User: The target is a globin from Gammaproteobacteria.

Target sequence: MQISNAPGPKAYGQDDHSFQTAGGIDGIRQLVTDFYQQMDVIPDASHIRSLHPKDQEESIDKLARFLTGWMGGPSLYNEKYGRISIPAAHQHIDIGNAERDAWLGCMKQALDMQKSYPQDFRDYLMTQLTFPANMCRNRE

Starting minibinder: MEEKVKKLIKIVNEEIDEVNKVIDANYEKHLKWQGKPGGDQELYAAIAQMYFNKGISSDATRDKLFKLGSELEKLLQ

Here is the predicted structure of the unmutated complex.
Amino acid sequence: MQISNAPGPKAYGQDDHSFQTAGGIDGIRQLVTDFYQQMDVIPDASHIRSLHPKDQEESIDKLARFLTGWMGGPSLYNEKYGRISIPAAHQHIDIGNAERDAWLGCMKQALDMQKSYPQDFRDYLMTQLTFPANMCRNRE
Amino acid sequence: MEEKVKKLIKIVNEEIDEVNKVIDANYEKHLKWQGKPGGDQELYAAIAQMYFNKGISSDATRDKLFKLGSELEKLLQ
Repeated sequence: MQISNAPGPKAYGQDDHSFQTAGGIDGIRQLVTDFYQQMDVIPDASHIRSLHPKDQEESIDKLARFLTGWMGGPSLYNEKYGRISIPAAHQHIDIGNAERDAWLGCMKQALDMQKSYPQDFRDYLMTQLTFPANMCRNRE
Repeated sequence: MEEKVKKLIKIVNEEIDEVNKVIDANYEKHLKWQGKPGGDQELYAAIAQMYFNKGISSDATRDKLFKLGSELEKLLQ
């Protein structure tokens, strides 16, 4: 698998470049807020939405903090919630390929809403997020 | 017959637990090297990619175990 070298002085995934390109903590929280809004409206996402609490505040906080560290920013998820094991955190809910695809679809729509994100950054994120999305599965 | 199937499901689930540990370890190392500041950024990205690829390979193994478990569960219906 080849990581695309993004235009500009540094590649995504080096230093905190992804974190800065995403708009830092505030940009990432906006992305995640938009992501959960898409989960409310996309029909294919109705099942994965039903696996989340009605109040999305904690879900948004957890994902935004995770992505912040994931993109090279501060380790905010670990600071508040401790070490994560993505498979263990999802053992209690029934997640298969359809739910993974819906999750990624919601993220694609949310990324398309971030007008300041370069296209190569959005493509990079979709490729890289495939792995954590797959980790959430516990069945086919 | 039914007890044999349940034993096999238990073994499959134990193997899934072990693969999950491998996936966790590789993903943690991927995150350690992704975005690491300073130093040789091309080397760090290559190391991060190596662990990312190891995680993907382990997930492919897990996917086969999911399929096997699903087929065994059907025998109990």

All structures and outcomes here are computed predictions, and nothing has been measured.

Would Q41->F + E42->D in the binder disrupt binding?

Expert: Yes, binding is predicted to suffer. Binder Q41 lies against target Q14 and D15 and hydrogen-bonds to the D15 backbone, while E42 only grazes Q14. Phenylalanine cannot make that bond, but the candidate has no reliable pose, so the cause is uncertain.

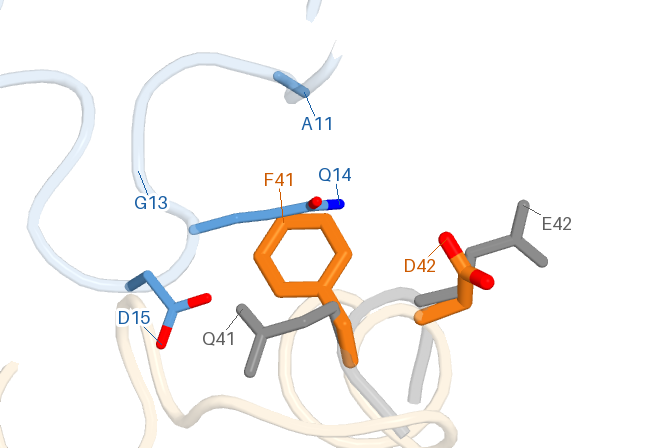
Q41->F + E42->D overlaid on the earlier pose, with old side chains gray, new ones orange and target residues, including Q14 and D15, blue. Each close-up shows one of several predicted models, with close polar atoms joined by dashes; only those that persist from model to model count as bonds in the text.

User: Does Q41->L + F52->I leave binding intact?

Expert: No, it impairs predicted binding. Leucine lacks the amide of Q41, and isoleucine removes the ring that binder F52 rests against target Q128 and F131. Either loss could matter, and the new contacts cannot be modelled with confidence.

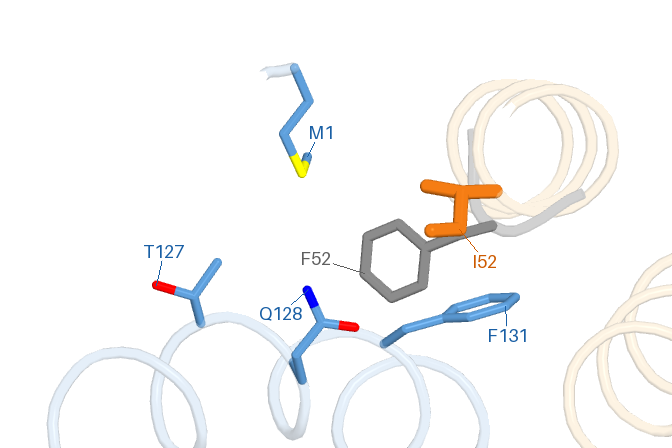
F52->I overlaid on the earlier pose, near target Q128 and F131.

User: Is G55->M + F66->H deleterious to binding?

Expert: Yes, it is predicted to be. Binder G55 just brushes target F131, and binder F66 lies along target R137, N138 and R139. Methionine might crowd the interface, or histidine might cover that loop less well, but no dependable pose settles it. The starting design remains the running best.

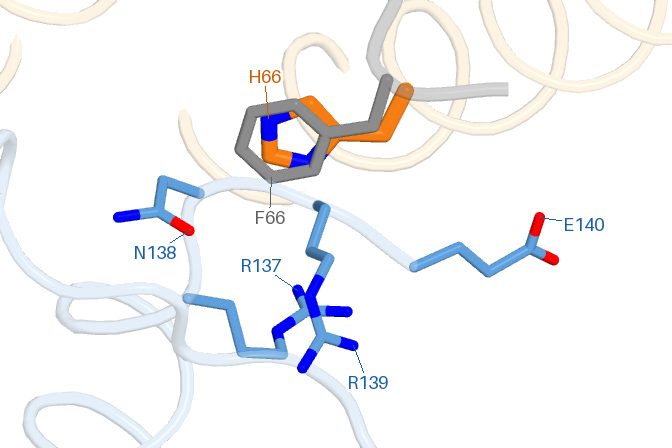
F66->H beside target R137 through E140.

User: With Q34->K + G35->H, does the binder become less sticky?

Expert: No, it is predicted to be stickier, and both replacements carry forward. Binder K34 still touches target G13 but trades a hydrogen bond to the W70 backbone for bonds to Y124 and Q128. Binder H35 gives up glycine's backbone bond to G13, settles against target W70, M71 and G72, and bonds to the W70 and G72 backbones. These gains apparently outweigh losing the links from binder E28 to target R83 and binder Q41 to target D15.

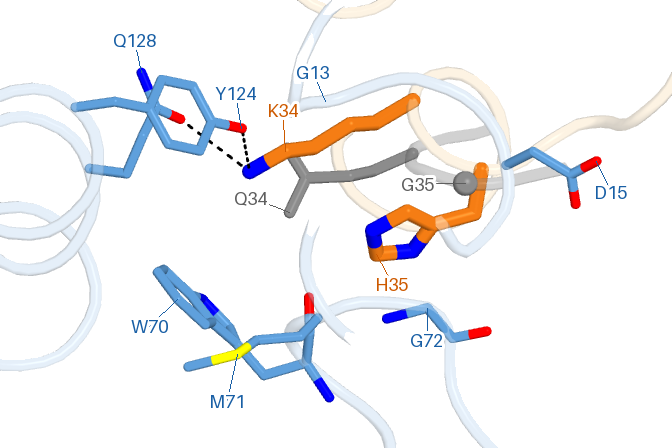
Q34->K + G35->H among target G13, W70, M71, G72, Y124 and Q128.

User: Does F52->I alone sacrifice binding strength?

Expert: Yes, predicted strength falls, and the binder is no longer placed reliably. The smaller, branched isoleucine probably covers target Q128 and F131 less well than phenylalanine.

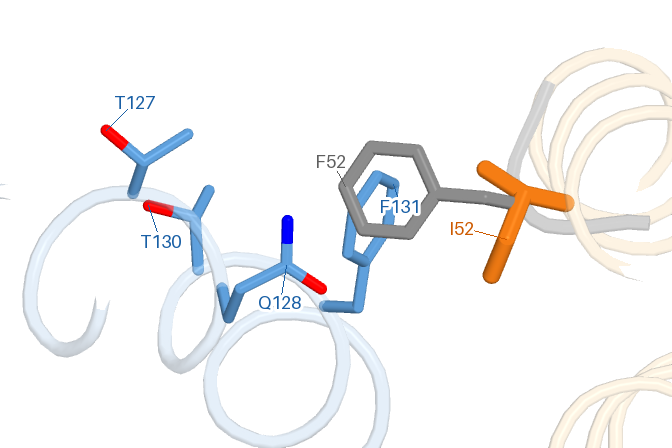
F52->I beside target T127, Q128, T130 and F131.

User: I'm deciding whether to order F52->I + G69->R. Does it bind better or worse than the running best?

Expert: Far better in the prediction, making it the running best. Binder I52 touches only target F131, while position 69, previously without a steady contact, now hydrogen-bonds to the target N138 backbone. Binder D24 and E28 also gain salt bridges to target R83, and binder I56 meets F131. Since F52->I alone is unfavorable, the arginine likely drives the gain.

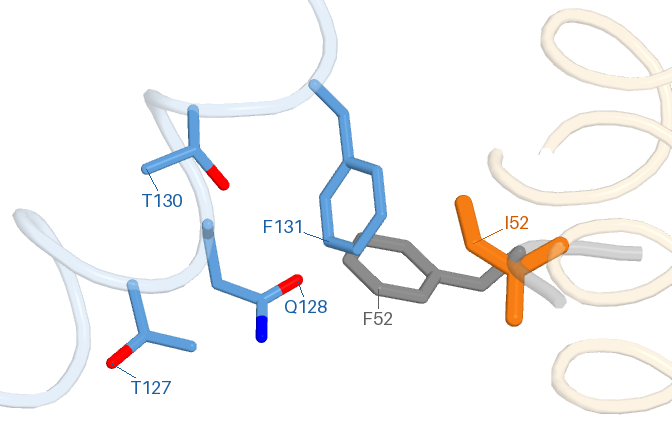
F52->I near target Q128 and F131.

User: Would I23->T + H35->R disrupt binding?

Expert: Yes, the predicted disruption is severe. Binder T23 keeps isoleucine's contact with target M135, but R35 abandons histidine's hold on target D15, W70, M71 and G72 and bonds to the target G69 backbone. Binder D59 also loses its salt bridge to target R137. Arginine may be too long here, though a polar threonine against methionine could contribute too.

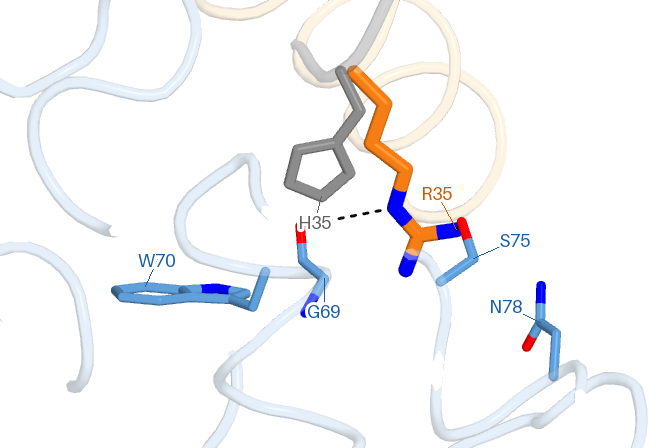
H35->R near target G69 and W70, with the old binder overlaid on the new pose.

User: Does K34->Q leave binding intact?

Expert: Yes, predicted binding is essentially untouched, and the running best keeps K34. Glutamine retains the contact with target G13 but not the bonds to Y124 and Q128. Those bonds therefore seem dispensable, suggesting that H35 supplies most of the benefit of Q34->K + G35->H.

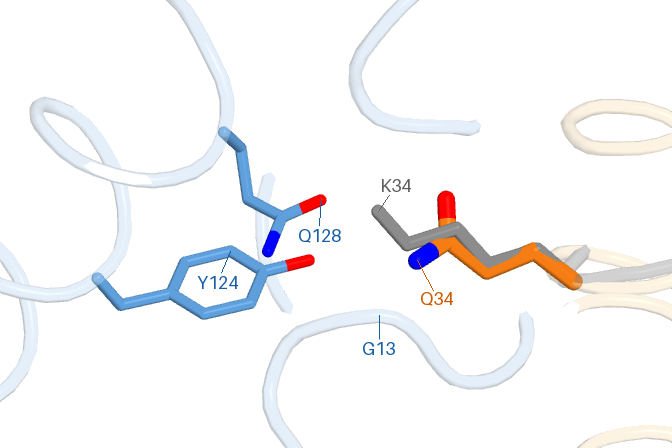
K34->Q with target G13, Y124 and Q128.

User: Is D24->Q + D63->W deleterious to binding?

Expert: Yes, strongly so in the prediction. Binder D24 pairs with target R83 and hydrogen-bonds to S85, whereas glutamine bonds to the I84 and I86 backbones. Binder W63 leans on target R137 and E140 in place of a salt bridge to R137. Both arginines lose an acidic partner, a plausible cause, although the two effects cannot be separated.

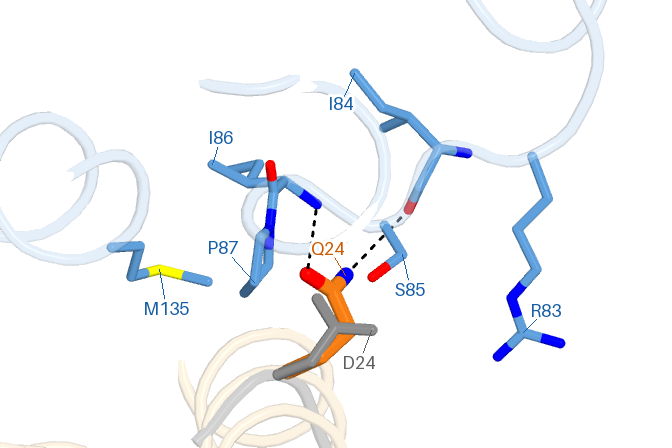
D24->Q beside target R83 through P87.

User: With F66->K, does the binder become less sticky?

Expert: Yes, it is predicted to be much less sticky, with no trustworthy pose. The binder's F66 ring offers a broad surface to target R137, N138 and R139. Lysine removes that surface and would bring positive charge near the arginines, so both lost packing and repulsion are plausible.

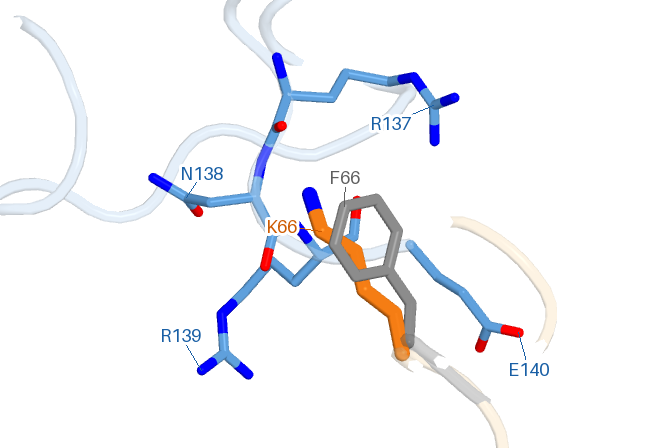
F66->K overlaid on the earlier pose, beside target R137 through E140.

User: Does I56->Y sacrifice binding strength?

Expert: No, computed strength is preserved. Either side chain rests on target F131, and an added contact between binder I23 and F131 brings no clear benefit. The position seems to tolerate a larger residue, but I56 stays.

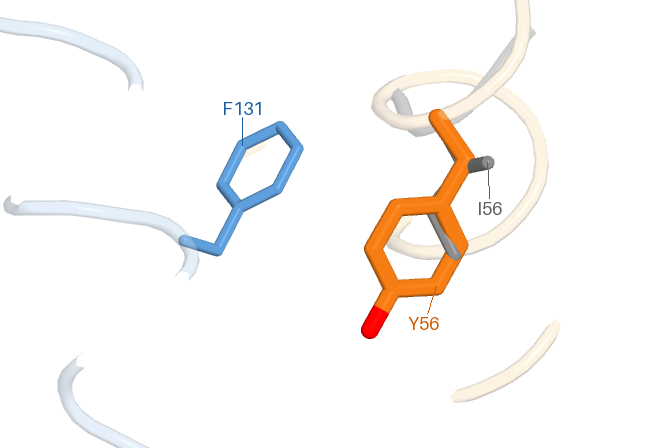
I56->Y next to target F131.

User: Does R69->E bind better or worse than the running best?

Expert: Worse; predicted binding drops. Arginine donates a hydrogen bond to the target N138 backbone, which the glutamate side chain cannot do, and E69 finds no lasting contact. The salt bridge from binder D24 to target R83 also disappears. This supports a useful role for R69.

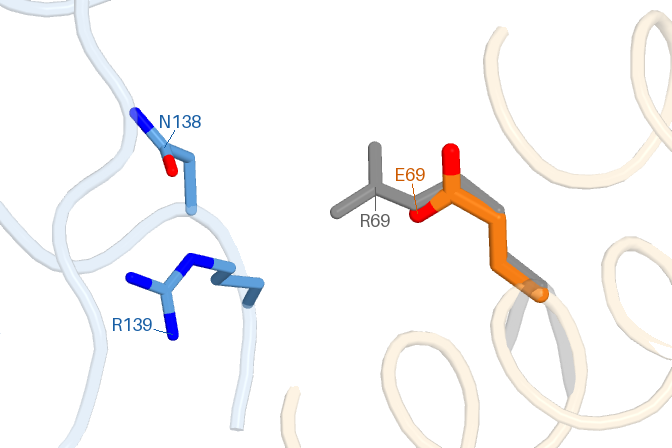
R69->E near target N138 and R139.

User: Would Q41->F alone disrupt binding?

Expert: No, modelled binding looks undisturbed, and Q41 stays. Phenylalanine keeps the contact with target Q14 and adds A11. The drop with Q41->F + E42->D may thus reflect E42->D, or the starting design's greater reliance on the bond to target D15.

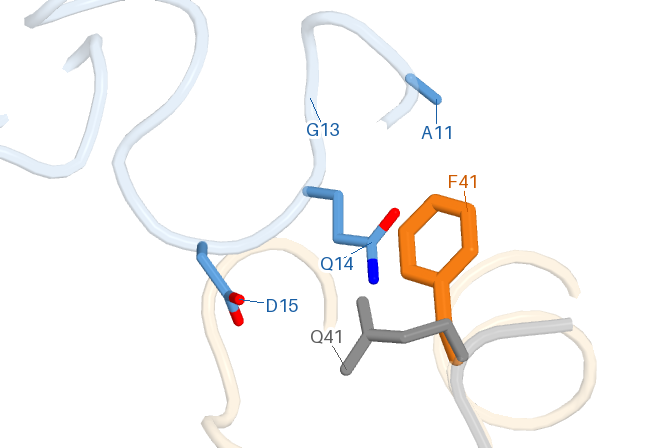
Q41->F with target A11, G13, Q14 and D15.

User: Does D59->F leave binding intact?

Expert: Yes, and it improves predicted binding, so this candidate becomes the running best. Binder position 59 exchanges its salt bridge to target R137 for packing against F131, N134 and M135, while binder I56 loses touch with F131. Covering this largely nonpolar patch seems worth more than the charge pair, perhaps because binder D63 still partners R137.

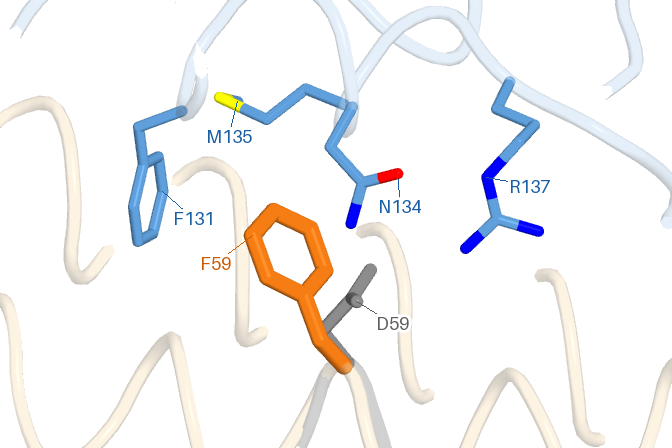
D59->F among target F131, N134, M135 and R137.

User: Is L31->V deleterious to binding?

Expert: Yes, according to the prediction. Both side chains touch target W70, and the binder even gains contacts with target G13 and F131, so the contacts do not explain the drop. Valine's shorter reach or lower helix propensity might.

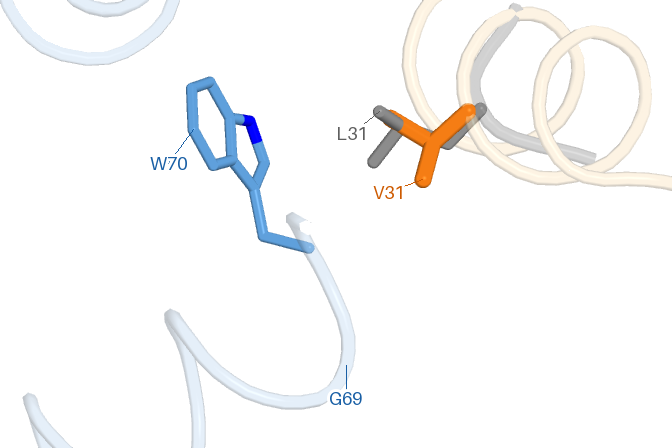
L31->V beside target G69 and W70.

User: With H35->S + D63->A, does the binder become less sticky?

Expert: Yes, it is expected to be far less sticky. Binder S35 merely skims target G13 and D15, losing histidine's bond to the W70 backbone and its fit against M71 and G72. Binder A63 loses the salt bridge to target R137 and hardly reaches E140. Either loss, or both, could be responsible.

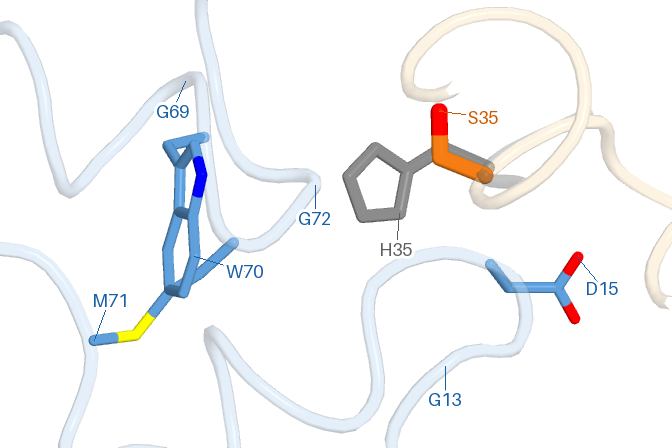
H35->S near target G13, D15, W70, M71 and G72.

User: Which design is best overall, and what does this target want from a binder?

Expert: The best carries Q34->K + G35->H + F52->I + D59->F + G69->R. It has a confidently modelled interface and is predicted to bind far better than the start.

Final sequence: MEEKVKKLIKIVNEEIDEVNKVIDANYEKHLKWKHKPGGDQELYAAIAQMYINKGISSFATRDKLFKLRSELEKLLQ

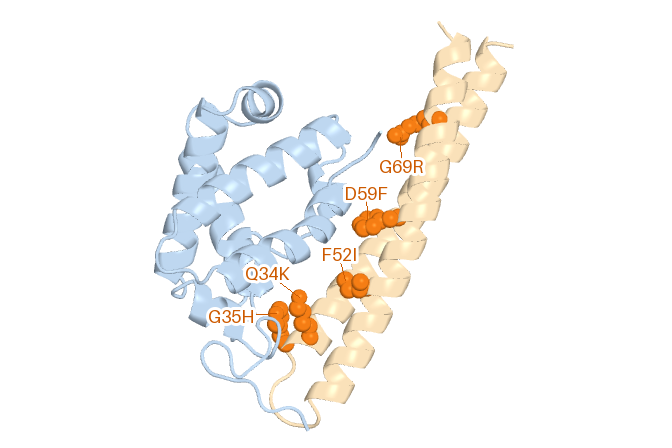
The final complex, with the target pale blue, the binder pale orange and side chains that differ from the start as orange spheres.

On the binder's first helix, the predictions favor leucine at 31 against target W70 and histidine at 35 bonding to that residue's backbone. Acidic residues at 24 and 28 suit the target loop bearing R83 and S85. Binder Y27 contacts target W70, F131, P132 and M135, though no candidate tests it.

On the second helix, they favor phenylalanine at 59 over target F131 and M135, aspartate at 63 facing R137, phenylalanine at 66 along R137 to R139, and arginine at 69 reaching the N138 backbone. Binder R62, also untested, bonds to the target backbone nearby.

Binder positions 34, 41 and 56 appear more forgiving. The predictions argue against lysine at 66, glutamate at 69, valine at 31, and isoleucine at 52 without R69. They also discourage replacing H35 or removing the acids at 24 and 63, although that evidence comes only from paired replacements.